Researcher: What surface does this antibody Fv cover on its target, the type II toxin-antitoxin system MqsA family antitoxin?

The target sequence: MAHNYGDCSFCGGEVKEQRVELEYRYKGQLYLFENVPVGVCQQCGEKFLTAEVAKIIEHMVKTKQKWDKTITVPVAVFHKSAIV

The starting Fv: VH: QVQLVESGGGVVRPGRSLRLSCAASGFTFSSYVMNWVRQAPGKGLEWVAYITRGGRKSYYRDSVKGRFTISRDDSKNTLYLQMNSLRTEDTAVYYCARQSYLRIDGFAVLTGLDVWGLGTTVTVSS VL: DIVMTQSPLSLSVTPGEPASISCRSSQSLDYLDGKAFLDWYLQKPGHSPQLLIYLSSNRASGVPDRFSGSGSGTEYTLKISRVEAEDVGVYYCMQNKQRPYTFGQGTKLEIK

Co-folded model of the target and the binder:
Amino acid sequence: MAHNYGDCSFCGGEVKEQRVELEYRYKGQLYLFENVPVGVCQQCGEKFLTAEVAKIIEHMVKTKQKWDKTITVPVAVFHKSAIV
Amino acid sequence: QVQLVESGGGVVRPGRSLRLSCAASGFTFSSYVMNWVRQAPGKGLEWVAYITRGGRKSYYRDSVKGRFTISRDDSKNTLYLQMNSLRTEDTAVYYCARQSYLRIDGFAVLTGLDVWGLGTTVTVSS
Amino acid sequence: DIVMTQSPLSLSVTPGEPASISCRSSQSLDYLDGKAFLDWYLQKPGHSPQLLIYLSSNRASGVPDRFSGSGSGTEYTLKISRVEAEDVGVYYCMQNKQRPYTFGQGTKLEIK
Repeated sequence: MAHNYGDCSFCGGEVKEQRVELEYRYKGQLYLFENVPVGVCQQCGEKFLTAEVAKIIEHMVKTKQKWDKTITVPVAVFHKSAIV
Repeated sequence: QVQLVESGGGVVRPGRSLRLSCAASGFTFSSYVMNWVRQAPGKGLEWVAYITRGGRKSYYRDSVKGRFTISRDDSKNTLYLQMNSLRTEDTAVYYCARQSYLRIDGFAVLTGLDVWGLGTTVTVSS
Repeated sequence: DIVMTQSPLSLSVTPGEPASISCRSSQSLDYLDGKAFLDWYLQKPGHSPQLLIYLSSNRASGVPDRFSGSGSGTEYTLKISRVEAEDVGVYYCMQNKQRPYTFGQGTKLEIK
């Protein structure tokens, strides 16, 4: 799917598509999306997500029951005794 | 305090020119996208133009494109609207407005027009 | 261009009663996290417009919590839970999804 980003709405610079890894939190759960098409302004570096792609991401987290893969993330918890 | 003050309105005949100014204070003017919005007598609000941060690009409603030029001078904290070839349908109160912004999940989003000036009146009549 | 249509164009409300104003867009204004590219503005008599709601449901700074925005897709609603005399004026919705930005026609709110 081709996405037309146009000029950067902030600074007017050229926006080019990049494929990125996106971390997305929904109702307290962390999801990872790979190969997400986003716009990156070549002048100011701001990143843009189209409404179309945003809708797809939200649809997946609301309805998707089988994910392509899972990853393990280490978690560190600050304990009261560690602060002294 | 955050403030926008327009000036330069007046009464002119069709075909003439006017230049509006909008003086900004109380915020970092150069960090914001700036807009002009107008309101004809007894009518609703109508977006006219905006100019990007740094002034690289300007965008206009079709009915003013080629006649109006939005510009900014960040060293003077001032927004401008040059209005050429004025028509009777350009008669309105002209407001300058600051456009807010934020990031949602790291993605840039322009948001509402959160600061408005008091307006300056332009009347184009024969 | 995205066409914005407000209804009603006028309403008369008894103080303390609720009010509801609708805005319809010719295309979806949805974005991410339940946000949409839809603002609400109030223009009090003799004053410049002021921002009430941005991103469809976020109250602007200093706006009382009796104002709320909701909606998705092409249909949006501004609600005032208890109308006060200071709420008199004309309410506008506006989309900033794409240029040109476009306003609804306005809804005039009056006190009975």

Modeller: The heavy chain covers a cysteine-bearing loop and neighbouring strands, while the light chain reaches an adjoining helix. All structures and binding outcomes here are computed predictions, with nothing measured. Numbering runs sequentially along each chain, without an antibody scheme.

Researcher: Heavy-chain T52, in CDR-H2, lies against target F10, C11 and G12 and hydrogen-bonds to the C11 backbone. What does T52M do?

Modeller: Computed binding falls far below the start. The methionine cannot be placed with confidence, so I can only infer that a long side chain without a hydroxyl fits poorly against this loop.

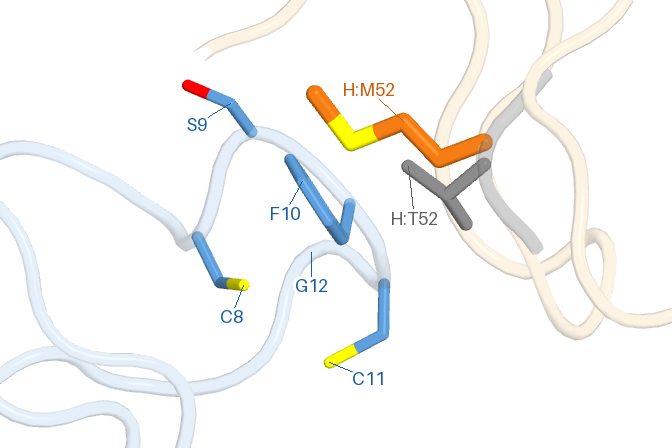
Heavy-chain T52M beside target F10, C11 and G12, with the old side chain gray, the new one orange and target residues blue. Each close-up shows one of several predicted models, with close polar atoms joined by dashes; the discussion ignores those that don't recur across predictions.

Researcher: Heavy-chain R103, in CDR-H3, forms a salt bridge with target E46. How does R103Y fare?

Modeller: It is a predicted gain and becomes the incumbent, the design that later swaps build on and are compared with. The tyrosine rests against E46 and hydrogen-bonds to it, while light-chain Y31 picks up a hydrogen bond to the target L49 backbone. Packing combined with a neutral donor may suit this glutamate better than a flexible charge pair.

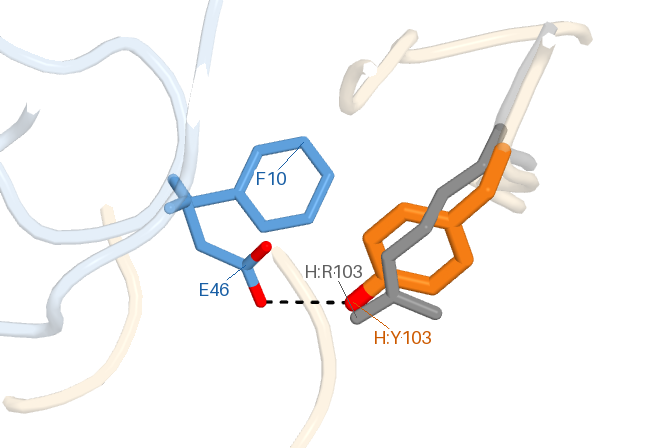
Heavy-chain R103Y with target F10 and E46.

Researcher: What about heavy-chain R53K? The arginine touches target F10, and their backbones share a hydrogen bond.

Modeller: Computed binding goes down. Lysine keeps both interactions, and heavy-chain Y50 and K57 even add contacts with target S9 and D7, respectively. The contacts don't explain this loss.

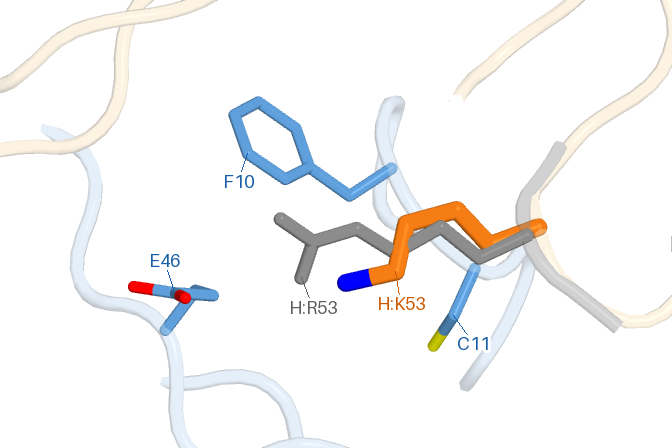
Heavy-chain R53K with target F10, C11 and E46.

Researcher: Heavy-chain Y101 also leans on target F10. What happens with Y101H?

Modeller: Predicted binding is about level, so the incumbent keeps tyrosine. Histidine still meets F10, suggesting that a smaller ring can do the same job.

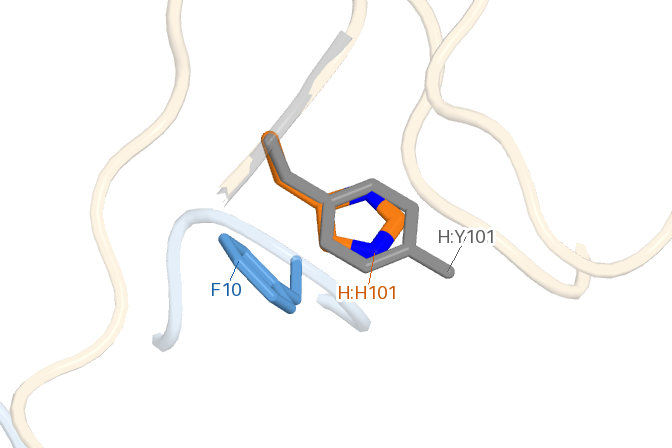
Heavy-chain Y101H with target F10.

Researcher: Heavy-chain K57 makes a salt bridge with target D7 and sits against G12. And K57Y?

Modeller: That variant is a large predicted loss. Tyrosine still touches G12, but the salt bridge disappears, and heavy-chain T52 and R56 lose some packing against the same target loop. The charge pair probably helps seat CDR-H2.

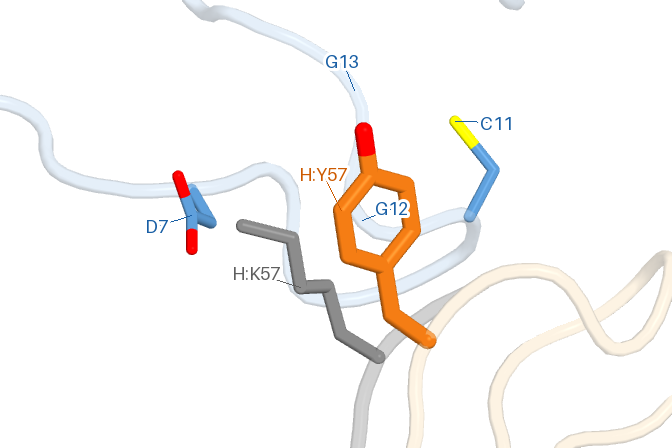
Heavy-chain K57Y with target D7, C11, G12 and G13.

Researcher: Light-chain N58, in CDR-L2, has no consistent contact with the target. What comes of N58L?

Modeller: Computed binding hardly moves, and the swap is left behind. Leucine makes no lasting contact either, which is presumably why.

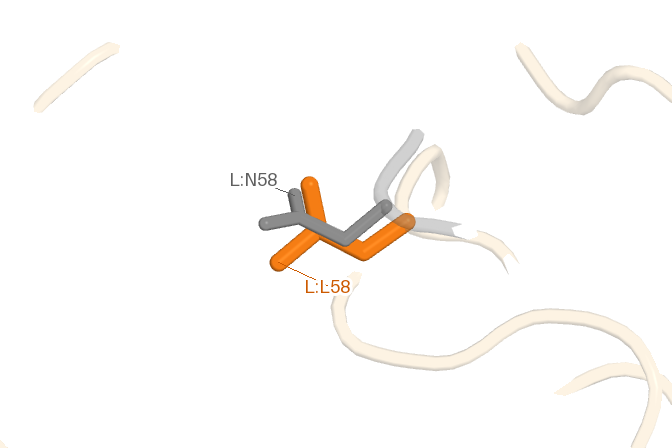
Light-chain N58L, with no target residue near enough to draw.

Researcher: Take heavy-chain T52N, replacing the threonine that lies along target F10 to G12 and bonds to the C11 backbone.

Modeller: The result is a predicted loss. Asparagine keeps the packing but hydrogen-bonds to the target S9 backbone instead. Together with the steeper fall for methionine, this suggests the site prefers a compact residue able to bond to C11.

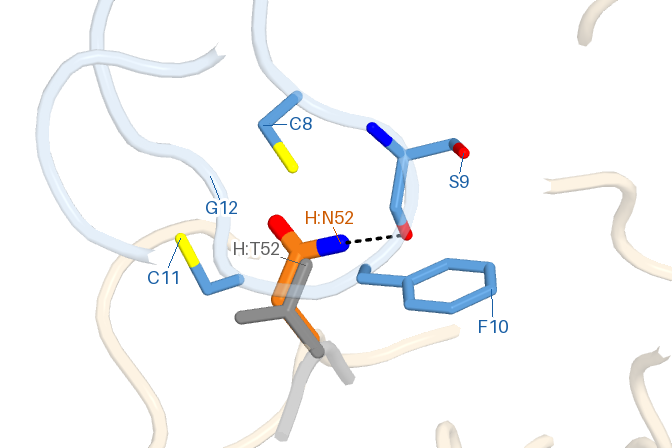
Heavy-chain T52N with target S9, F10, C11 and G12.

Researcher: Light-chain Y31, in CDR-L1, hydrogen-bonds to the target L49 backbone and covers A51 and A54 on the helix. How does Y31K compare?

Modeller: Computed binding goes down sharply. Lysine only grazes the alanines and loses the hydrogen bond. A flexible, charged chain is probably a poor substitute for a broad ring on this nonpolar patch.

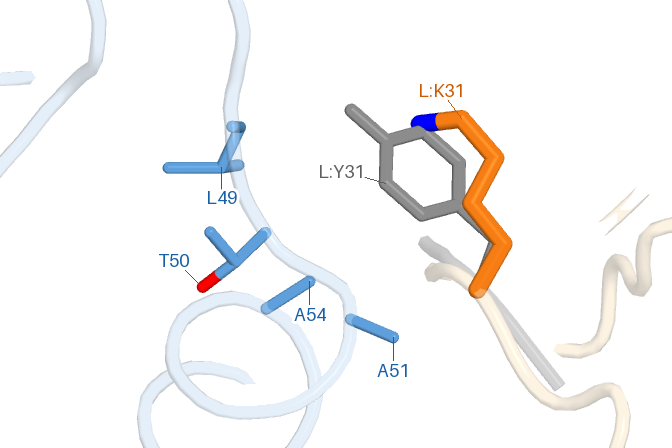
Light-chain Y31K with target L49, A51 and A54.

Researcher: And light-chain Y31W, starting from those same tyrosine contacts?

Modeller: There is no clear predicted change, so tyrosine stays. Tryptophan bonds to the target L49 backbone and lies against L49 and A51. Both variants fit the idea that this position wants an aromatic ring carrying a hydrogen-bond donor.

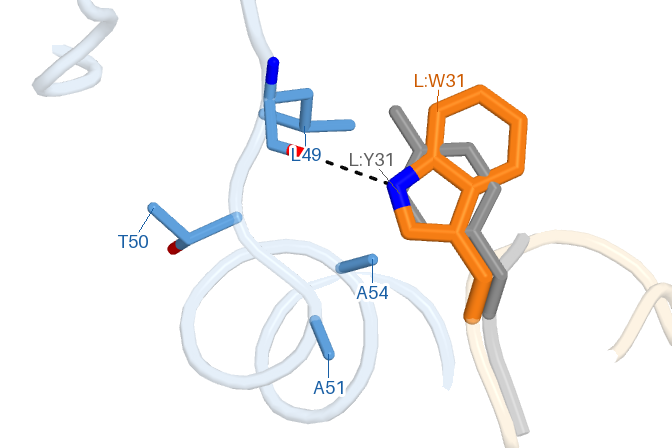
Light-chain Y31W with target L49, A51 and A54.

Researcher: Next door, light-chain L32 touches target Y24, A54 and E58. What does L32F give?

Modeller: Computed binding goes up, and the swap joins heavy-chain R103Y in the incumbent. Phenylalanine keeps those contacts and reaches target L49 too. Light-chain Y31 loses touch with target A54, and light-chain D33 loses its hydrogen bond to target Y24. Fuller packing between strand and helix seems to outweigh those costs.

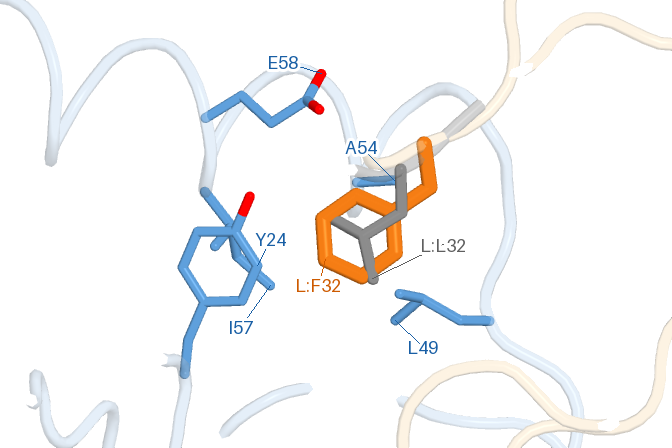
Light-chain L32F with target Y24, L49, A54 and E58.

Researcher: In this incumbent, heavy-chain R53 has a salt bridge to target E46 alongside its F10 contacts. What about R53W?

Modeller: A large predicted loss follows. Tryptophan retains the F10 contacts and adds target C11 and C44, but cannot form the salt bridge. Since lysine also fell short, arginine's particular shape may matter as well as its charge.

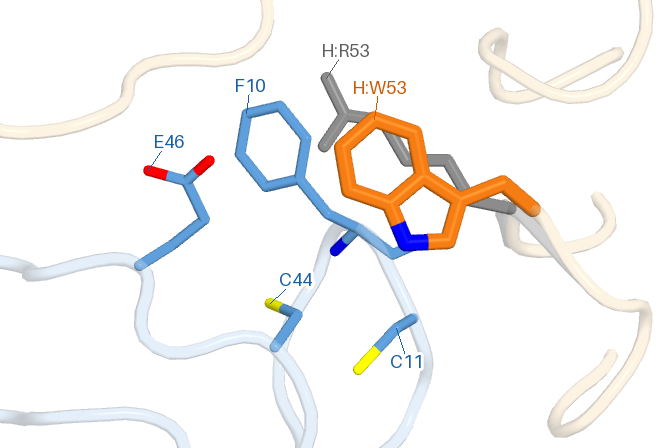
Heavy-chain R53W with target F10, C11, C44 and E46.

Researcher: Heavy-chain Y101F removes the hydroxyl from a ring resting on target F10. What is the outcome?

Modeller: Computed binding is essentially unchanged, and the incumbent stands. Phenylalanine meets F10 just as tyrosine and histidine do, so the hydroxyl looks dispensable.

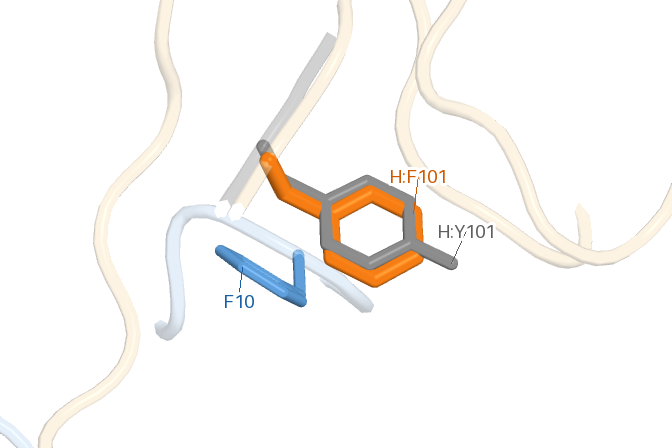
Heavy-chain Y101F with target F10.

Researcher: Heavy-chain L110 sits against target S9 and F10. How does L110D do?

Modeller: Computed binding drops steeply. Aspartate hydrogen-bonds to S9 and still touches F10, but heavy-chain T52 loses contact with target G12, and heavy-chain R53 loses its bridge to target E46. Burying a charge beside a phenyl ring likely costs more than the new bond returns.

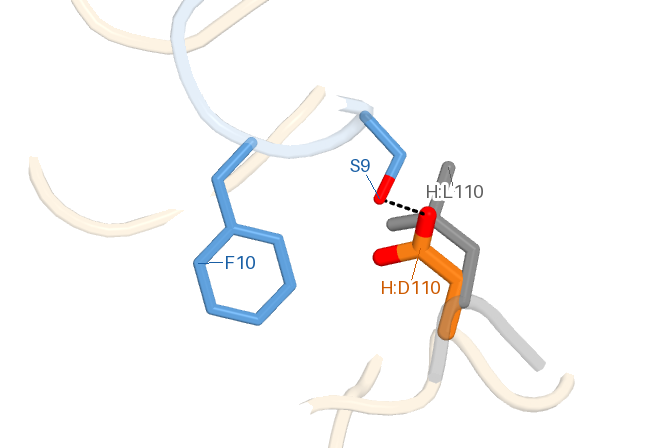
Heavy-chain L110D with target S9 and F10.

Researcher: Heavy-chain D105 only brushes target Y24. What happens with D105Y?

Modeller: This variant brings a predicted gain and takes over as the incumbent. Tyrosine lies along target L22, E23 and Y24 and hydrogen-bonds to the R25 backbone. Its length and flat ring apparently engage a strand that aspartate could scarcely reach.

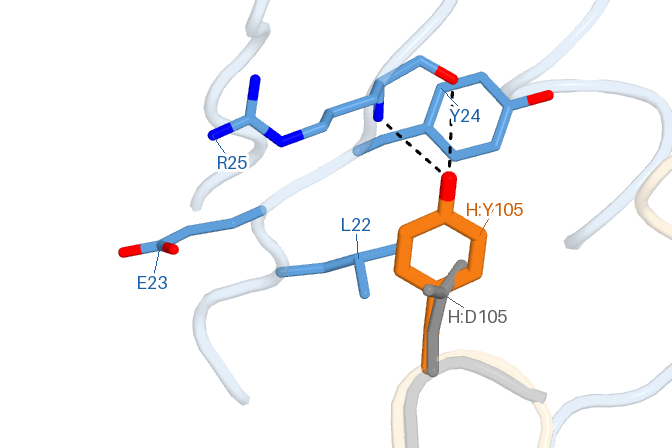
Heavy-chain D105Y with target L22, E23, Y24 and R25.

Researcher: Heavy-chain R56 touches target G12 and Q43, with hydrogen bonds to Q43 and the C11 backbone. What about R56G?

Modeller: Predicted binding holds roughly steady, and arginine is retained. Glycine makes only a glancing contact with C11, so the arginine's interactions may be worth little overall, perhaps because ordering a long side chain offsets them.

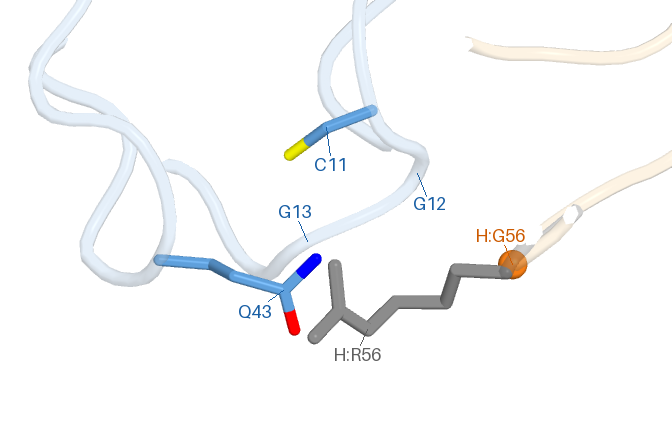
Heavy-chain R56G with target C11, G12 and Q43.

Researcher: Heavy-chain A108 sits among target F10, E46 and F48, its backbone hydrogen-bonded to that of target K47. What does A108W do?

Modeller: It causes a large predicted loss. Tryptophan keeps those contacts, but others shift: heavy-chain R53, Y105 and L110 lose interactions with target E46, E23 and F10, respectively, while the light chain gains contacts with target I57 and Y24. The bulk probably pushes its neighbours out of position.

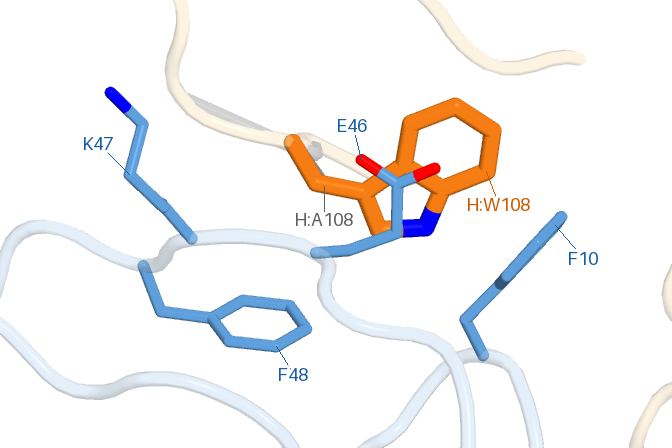
Heavy-chain A108W with target F10, E46, K47 and F48.

Researcher: Which design comes out best overall?

Modeller: The one carrying heavy-chain R103Y/D105Y and light-chain L32F. It shows a large predicted gain over the start, with a confidently modelled interface.

Its sequence: VH: QVQLVESGGGVVRPGRSLRLSCAASGFTFSSYVMNWVRQAPGKGLEWVAYITRGGRKSYYRDSVKGRFTISRDDSKNTLYLQMNSLRTEDTAVYYCARQSYLYIYGFAVLTGLDVWGLGTTVTVSS VL: DIVMTQSPLSLSVTPGEPASISCRSSQSLDYFDGKAFLDWYLQKPGHSPQLLIYLSSNRASGVPDRFSGSGSGTEYTLKISRVEAEDVGVYYCMQNKQRPYTFGQGTKLEIK

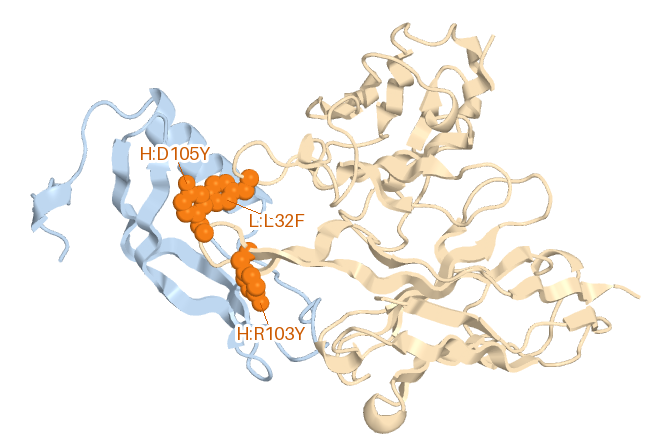
The whole final complex, with the target pale blue, the binder pale orange and side chains that differ from the start as orange spheres.

Researcher: So what does this target want from a binder?

Modeller: The predictions favor close packing around target F10, with a small residue at heavy-chain 108, a nonpolar one at 110 and a ring at 101, where tyrosine, histidine and phenylalanine serve about equally. Along that target loop they favor heavy-chain T52 for the C11 backbone and heavy-chain K57 for D7, with heavy-chain R53 near target E46. Heavy-chain R56 appears replaceable. Heavy-chain F107 spans target L22, V38 and K47 to L49, though no swap tests its importance.

The predicted gains come from aromatics: tyrosine at heavy-chain 103 against target E46, tyrosine at heavy-chain 105 along target L22 to R25, and phenylalanine at light-chain 32 between target Y24 and the helix. Light-chain 31 does best with a ring that donates a hydrogen bond. Aromatics don't suit every site, however. The predictions argue against bulk at heavy-chain 52 or 108, rings in place of the basic residues at heavy-chain 53 and 57, an acid at heavy-chain 110, and lysine at light-chain 31.